The target was the YgjP-like metallopeptidase domain-containing protein from Clostridium.

Target sequence: MNFNYKVIVSKRRKTVRIKIASEKEIIIYSPYKISNKEAEAIINSNIKQIEKLRDKLAKLRGPSILERGWLYILGEKVPITTIEKKEEKISLKYDGQRVYLSMNPNHNQDEVRELIKKWYKKIAKEYLIRLTVEMAEKYHFTVNSVRIKDVKTRWGSCSSKRNINLSYKLIMAPKEVIEYVIVHELCHLKEMNHSEKFWKEVYNIIPNYKVYLEHLKKLGHNYEV

Starting minibinder: DSPPEVSMTTRPDGSRRIRLRGNLENLDEKIWRLALEYGKTEEGRELIRELFRLLEENPEVRRRLSRRLPGETVSIDISKDGKVSIIAKEKEQ

Structure prediction before any mutation:
């Protein structure tokens, strides 16, 4: 069997469910405790469908961060140097030009991906919230809250209660693109719909905003972990 | 809120001193910003890598730095054998 797996027991469930968490990790949701032998049998019974879904997911993601050897920070491709250690704990250090990733050579790619995602969320929270508050003050917007989220379908949102949410993935984009997204959401505090008035508000702050909108359309899919 | 000013000197005996001035609140969360600023030179990158090492290996240094008042200068001495101490600083004029 070529998968790592774990079993999550929830008595509220009526059936067993298989979720593909990564290329090498499967989660089995079960209403009752199952043995390792039972878990392997369930996986093997469904192996063709599991492999089909895994292959589809792999095609959608492209090469892993470790395979390509770099990651985005503020629009820059930052190379990764891997430092082999026998220790179980992996760590990430960034010196302004390079990321140093200390890990056991047997760490799977999903563990590395989750460390990098956690690191991105940490720096995104620090950077994006601060920048949003600074820009709100500069452009005279009143904001109730700014939160950083792990969302897949958009870069940001603004509620009628003046709460702004930003995707942590935005930390990978160039600063000017980040600023455009922030302005876009701030302008929703004045115009909730994408009307002519809304775009005039955006234009008044960033006259060349279309450059950054086009950037997101063409290159935004590259800002993935 | 500006990132703190940071510098490092190496003494003839191989020991080193890192000086930090400014707002040190949440330095471990802000250190990536220092990396952006100082990482443009090899000397700056070495400083940043050493600072990472110190914070990772010395929880007491990390805790003490988080309690620093803005505008004060903190010195961290690193002996040639890697022993770390924090030195109280005279006020800069």

All structures and binding effects described here were computed rather than measured.

## Mutant 1: Thr9Ile

Thr9, in the binder's first strand, had no lasting contact with the target. Thr9Ile was predicted to impair binding severely, and the starting design remained the current lead. No reliable bound arrangement emerged, a loss the contacts did not explain.

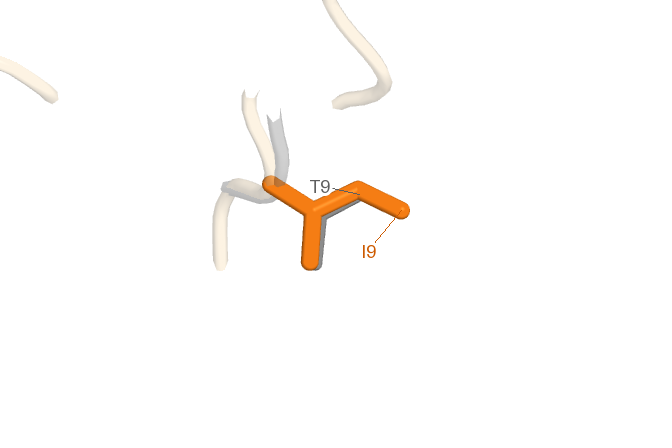
Thr9Ile overlaid on the starting pose, with the old side chain gray and the new one orange; target residues, blue elsewhere, are too distant to appear. Here and below, any dashes link polar atoms that lie close in one sampled model; the description keeps to bonds found in a majority of the models.

## Mutant 2: Trp32His/Phe52Trp

In binder helix 1, Trp32 lay against target Ile123, Glu126 and Tyr127 and hydrogen-bonded to Glu126. In helix 2, Phe52 touched target Lys93. With Trp32His/Phe52Trp the modelled interaction got stronger, and this mutant became the current lead.

His32 nestled against target Lys93, Tyr94, Trp119 and Ile123, hydrogen-bonding to Trp119. Trp52 kept the Lys93 contact and added a hydrogen bond to the target's Tyr94 backbone. Target Glu126 now formed a salt bridge with binder Lys30, but also lay near the like-charged binder Glu29. Rings that both pack and hydrogen-bond probably suited this patch, though neither mutation was tested alone.

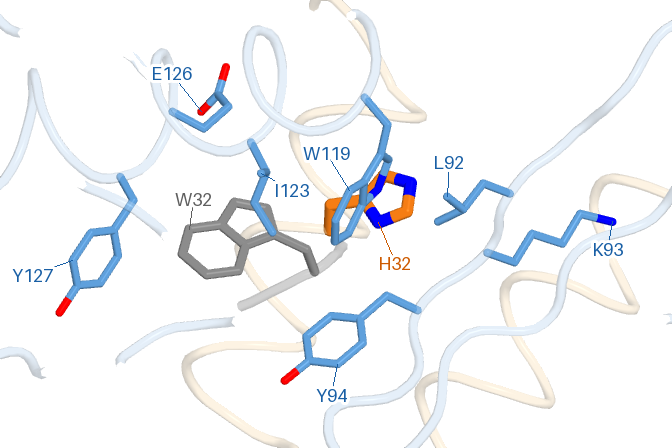
Trp32His with target Lys93, Tyr94, Trp119, Ile123, Glu126 and Tyr127.

## Mutant 3: Ala35Tyr

Ala35, in binder helix 1, rested against target Tyr94 and Asp95. Ala35Tyr made the modelled interaction much weaker and was discarded. The binder could not be placed reliably, probably because a ring did not fit where a methyl group had.

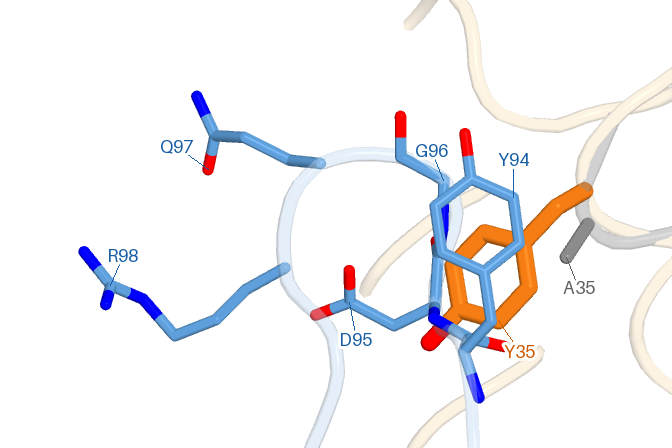
Ala35Tyr overlaid on the lead's pose, with target Tyr94 through Arg98.

## Mutant 4: Lys30Arg

Lys30Arg altered the helix 1 lysine that paired with target Glu126. Predicted binding was essentially unchanged, so the current lead stayed. Arg30 only grazed Glu126, suggesting that the salt bridge had contributed little.

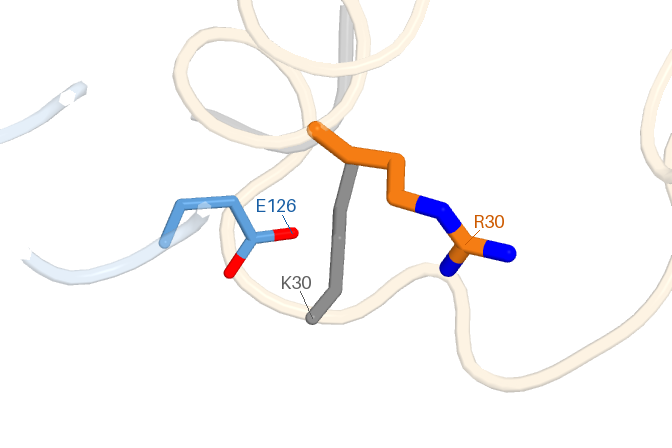
Lys30Arg with target Glu126.

## Mutant 5: Trp52Asp/Glu56Tyr

Binder Trp52 touched target Lys93 and the Tyr94 backbone, while Glu56, one helical turn along, formed salt bridges with target Lys85 and Lys93. Trp52Asp/Glu56Tyr was predicted to impair binding greatly and was dropped. No dependable complex resulted, plausibly because ring packing and charge pairing were removed together.

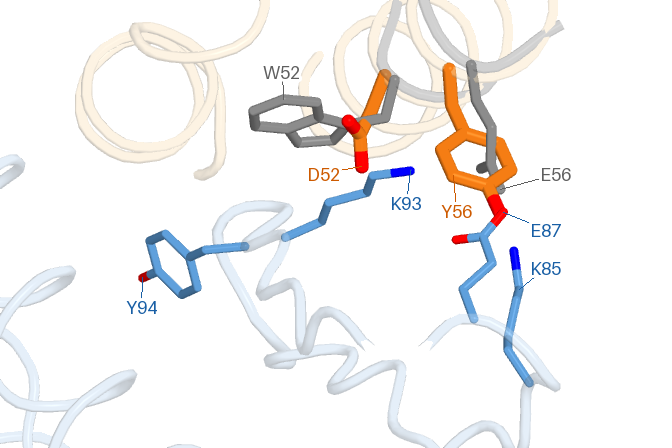
Trp52Asp/Glu56Tyr overlaid on the lead's pose, with target Lys85, Glu87, Lys93 and Tyr94.

## Mutant 6: His32Ile/Ala35Leu/Gly39Asn/Trp52Asp

Binder His32 and Trp52 hydrogen-bonded to target Trp119 and Tyr94, respectively, while binder Ala35 touched target Tyr94 and Asp95, and Gly39 brushed target Asp95 and Gly96. Replacing all four left the modelled interaction far weaker, and none was kept. New contacts were uncertain; lost hydrogen bonds and crowding at position 35 were both possible causes.

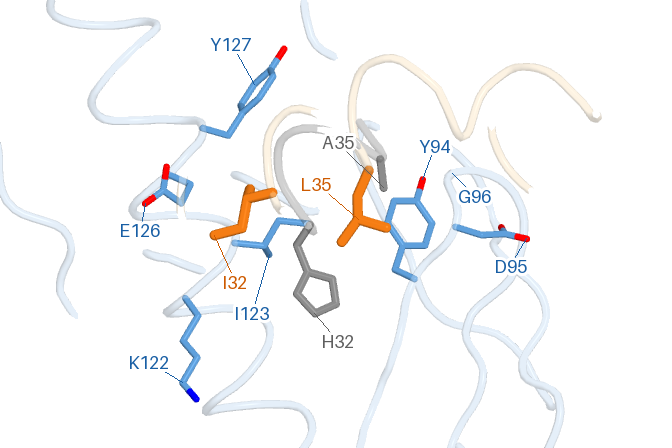
His32Ile/Ala35Leu overlaid on the lead's pose, with target Tyr94, Asp95, Ile123 and Tyr127.

## Mutant 7: Ala35Leu

Ala35Leu alone enlarged the side chain facing target Tyr94 and Asp95. It was predicted to impair binding sharply, so alanine stayed. The complex was poorly defined, suggesting that space here mattered more than added hydrophobic surface.

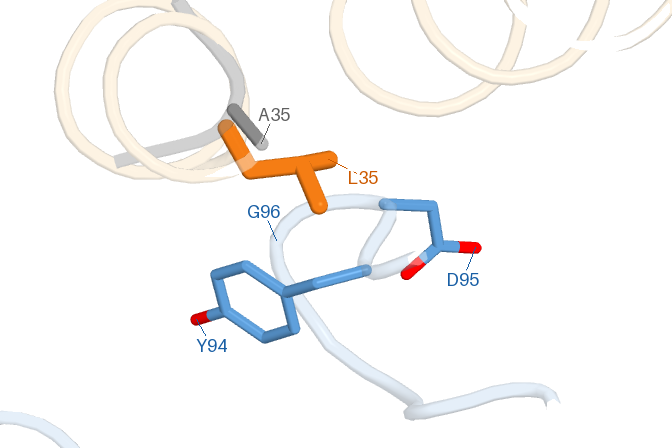
Ala35Leu overlaid on the lead's pose, with target Tyr94, Asp95 and Gly96.

## Mutant 8: His32Arg/Ala35Gly/Leu36Met/Ile48Val

Binder His32, Ala35 and Leu36 all touched target Tyr94, with Leu36 also reaching target Leu74 and Tyr127; binder Ile48 met target Asp95. The modelled interaction became much weaker with these mutations, and the current lead stood. No trustworthy placement was found. Arginine may have fitted the histidine's site poorly, or glycine may have loosened the helix.

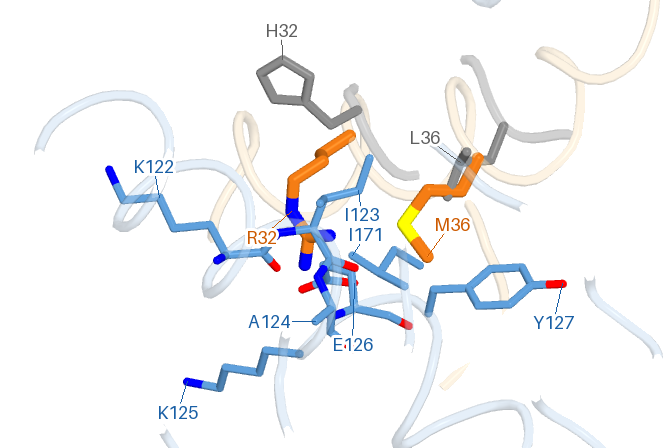
His32Arg/Leu36Met overlaid on the lead's pose, with target Lys122 through Tyr127 and Ile171.

## Mutant 9: Ala35Thr

Ala35Thr put a small, branched, polar residue where alanine met target Tyr94 and Asp95. The modelled interaction weakened, though less than with leucine or tyrosine, and the mutation was set aside. Placement was again uncertain; even modest extra bulk seemed unwelcome.

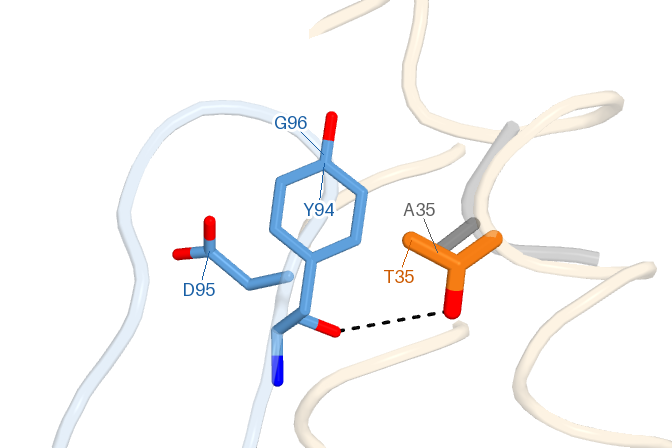
Ala35Thr with target Tyr94, Asp95 and Gly96.

## Mutant 10: Arg33Glu/Arg45Leu/Arg49Tyr/Glu56Lys

Binder Arg33 touched target Glu126 near target Arg130, and Arg45 hydrogen-bonded to target Gln97. Binder Arg49 paired with target Asp95, and Glu56 with target Lys85 and Lys93. Together, the replacements were predicted to impair binding heavily and were not retained. No credible complex formed, perhaps because salt bridges were removed and Lys56 would have faced two positive charges.

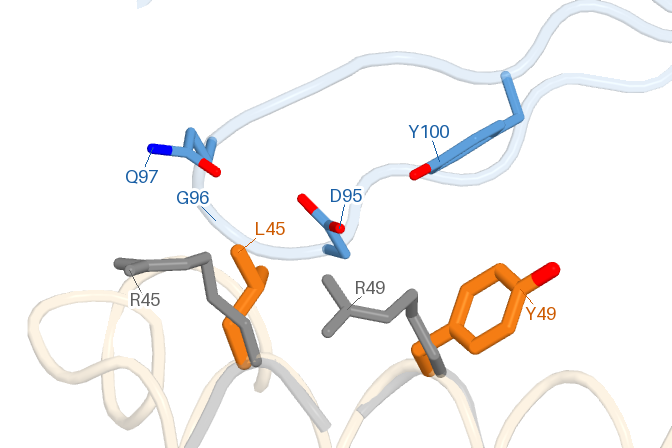
Arg45Leu/Arg49Tyr overlaid on the lead's pose, with target Asp95, Gly96, Gln97 and Tyr100.

## Mutant 11: Arg49Glu

Arg49Glu reversed the charge of the helix 2 residue salt-bridged to target Asp95. A far weaker modelled interaction followed, and arginine stayed. The binder had no well-defined position, probably because attraction to Asp95 had become repulsion.

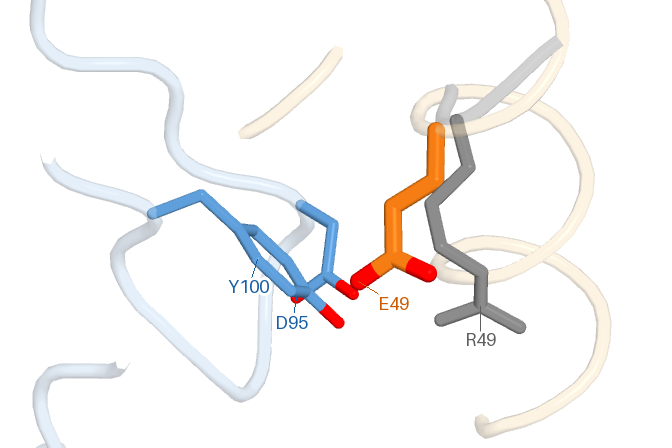
Arg49Glu overlaid on the lead's pose, with target Asp95 and Tyr100.

## Mutant 12: Ala35Ile/Arg49Pro

Binder Ala35 and Arg49 both contacted target Asp95. Ala35Ile/Arg49Pro was predicted to impair binding severely and was discarded. Its contacts could not be assigned, but crowding, a missing salt bridge and proline's disruption of helix 2 could each have contributed.

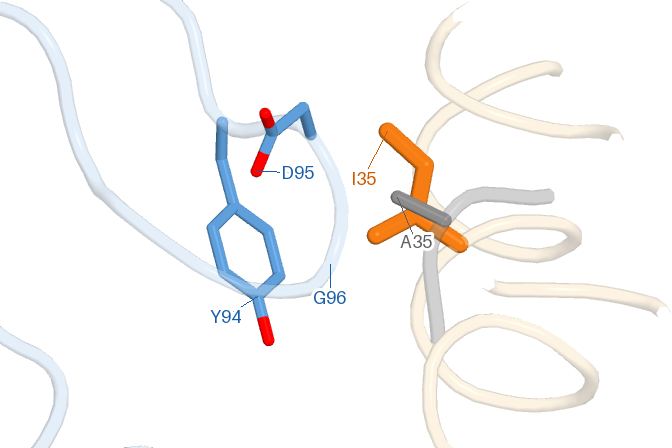
Ala35Ile with target Tyr94, Asp95 and Gly96.

## Mutant 13: Arg33Leu

Arg33, in binder helix 1, leaned on target Glu126 close to the like-charged target Arg130. Arg33Leu was predicted to improve binding and joined the current lead. Leu33 lay against target Glu126 and Tyr127, and binder Glu29 was no longer close to Glu126. Nonpolar packing with less charge repulsion was the likely benefit.

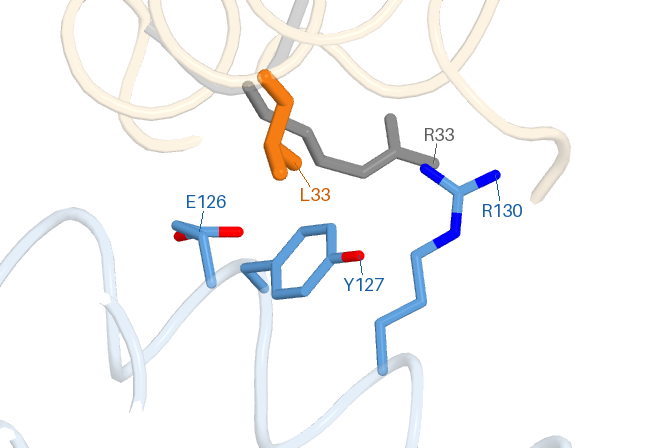
Arg33Leu with target Glu126, Tyr127 and Arg130.

## Mutant 14: Glu29Gln

Glu29Gln neutralized a helix 1 residue that rested on target Lys122. The modelled interaction grew stronger, making this the current lead. Gln29 kept that contact and hydrogen-bonded to the target's Lys122 backbone and to Glu126. Unlike a carboxylate, an amide can donate hydrogen bonds, which probably explained the gain.

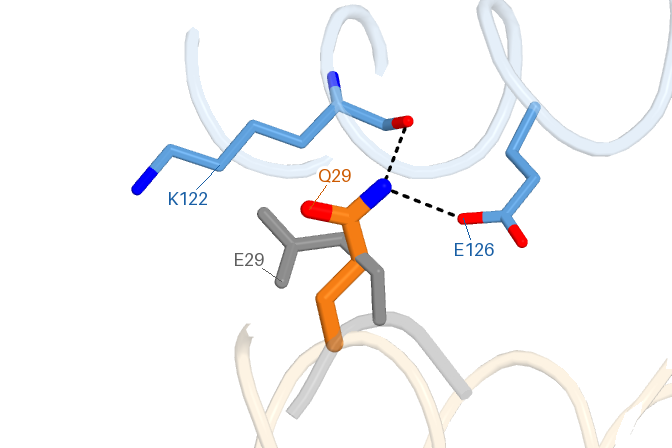
Glu29Gln with target Lys122 and Glu126.

## Mutant 15: Ser2Pro/Lys30Arg/Leu47Val/Ile78Val

Binder Lys30 paired with target Glu126, whereas Ser2 (loop), Leu47 (helix 2) and Ile78 (strand 3) had no persistent target contacts. The combined mutations were predicted to improve binding, and all entered the current lead.

Pro2, Val47 and Val78 stayed off the interface, and Arg30 lost the salt bridge and sat near target Arg130. Binder Glu5 gained a salt bridge to that arginine and Leu36 reached target Ile123, while binder Pro3 and Leu33 lost contact with target Arg130 and Tyr127, respectively. Since Lys30Arg alone had been neutral earlier, a subtle repositioning was possible, but the contacts gave no clear explanation.

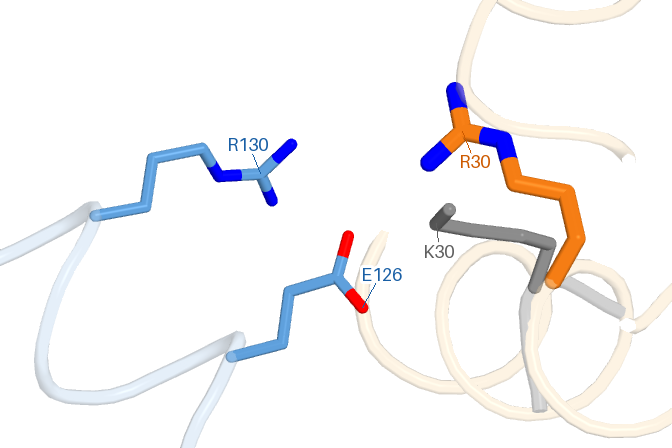
Lys30Arg with target Glu126 and Arg130.

## Mutant 16: Leu36Val/Arg45Ala/Arg49Ile/Glu56Ser

Binder Leu36 sat among target Leu74, Tyr94, Ile123 and Tyr127. Binder Arg45 and Arg49 touched target Gln97, with Arg49 also bridging to target Asp95 and Glu56 to target Lys85 and Lys93. Shortening all four made the modelled interaction much weaker, and the current lead was retained. No reliable complex remained, probably reflecting lost salt bridges and reduced hydrophobic packing.

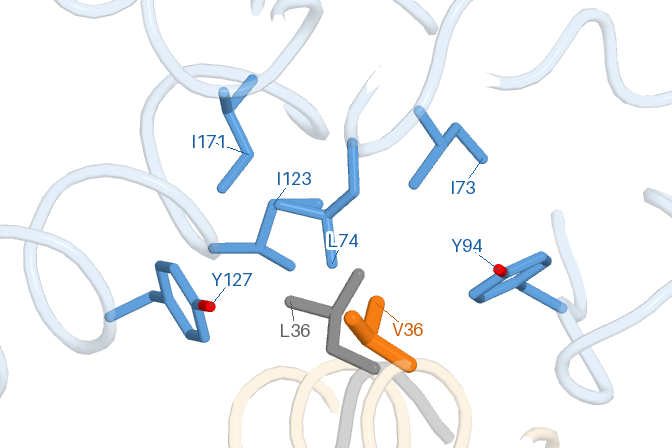
Leu36Val overlaid on the lead's pose, with target Leu74, Tyr94, Ile123 and Tyr127.

## What the predictions favored

The best design was mutant 15, carrying Ser2Pro/Glu29Gln/Lys30Arg/Trp32His/Arg33Leu/Leu47Val/Phe52Trp/Ile78Val. Its interface was predicted with confidence, and its modelled interaction was far stronger than the starting design's.

Final sequence: DPPPEVSMTTRPDGSRRIRLRGNLENLDQRIHLLALEYGKTEEGREVIRELWRLLEENPEVRRRLSRRLPGETVSIDVSKDGKVSIIAKEKEQ

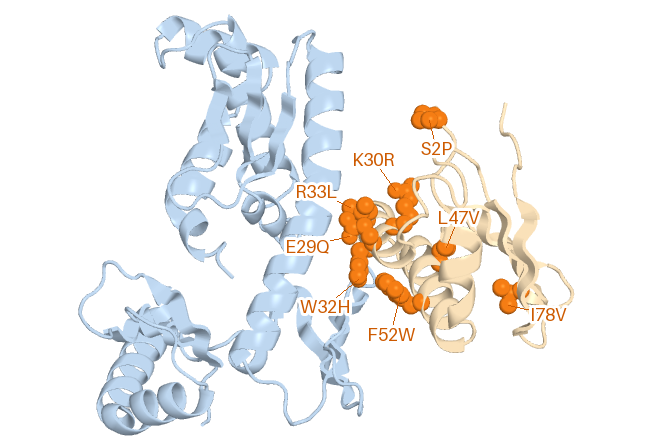
The final complex, with the target pale blue, the binder pale orange and mutated side chains as orange spheres.

Two binder helices carried most of the interface. On helix 1, the predictions favored a neutral hydrogen-bond donor at 29 beside target Lys122, leucine at 33 against target Ile123 and Glu126, and alanine at 35 against target Tyr94 and Asp95. Histidine at 32, bonded to target Trp119 and the Leu92 backbone, was favored jointly with tryptophan at 52 on helix 2, against target Lys93 and the Tyr94 backbone.

Helix 2 also did best with arginine at 49 opposite target Asp95. Binder Leu36 in the hydrophobic patch, Arg45 beside target Gln97, Ile48 against target Asp95 and Glu56 facing target Lys85 and Lys93 all appeared worth keeping, though they were only changed in combinations.

The predictions disfavored added bulk at 35, negative charge at 49, isoleucine at 9, and combinations that stripped away the rings at 32 and 52 or the salt bridges of helix 2.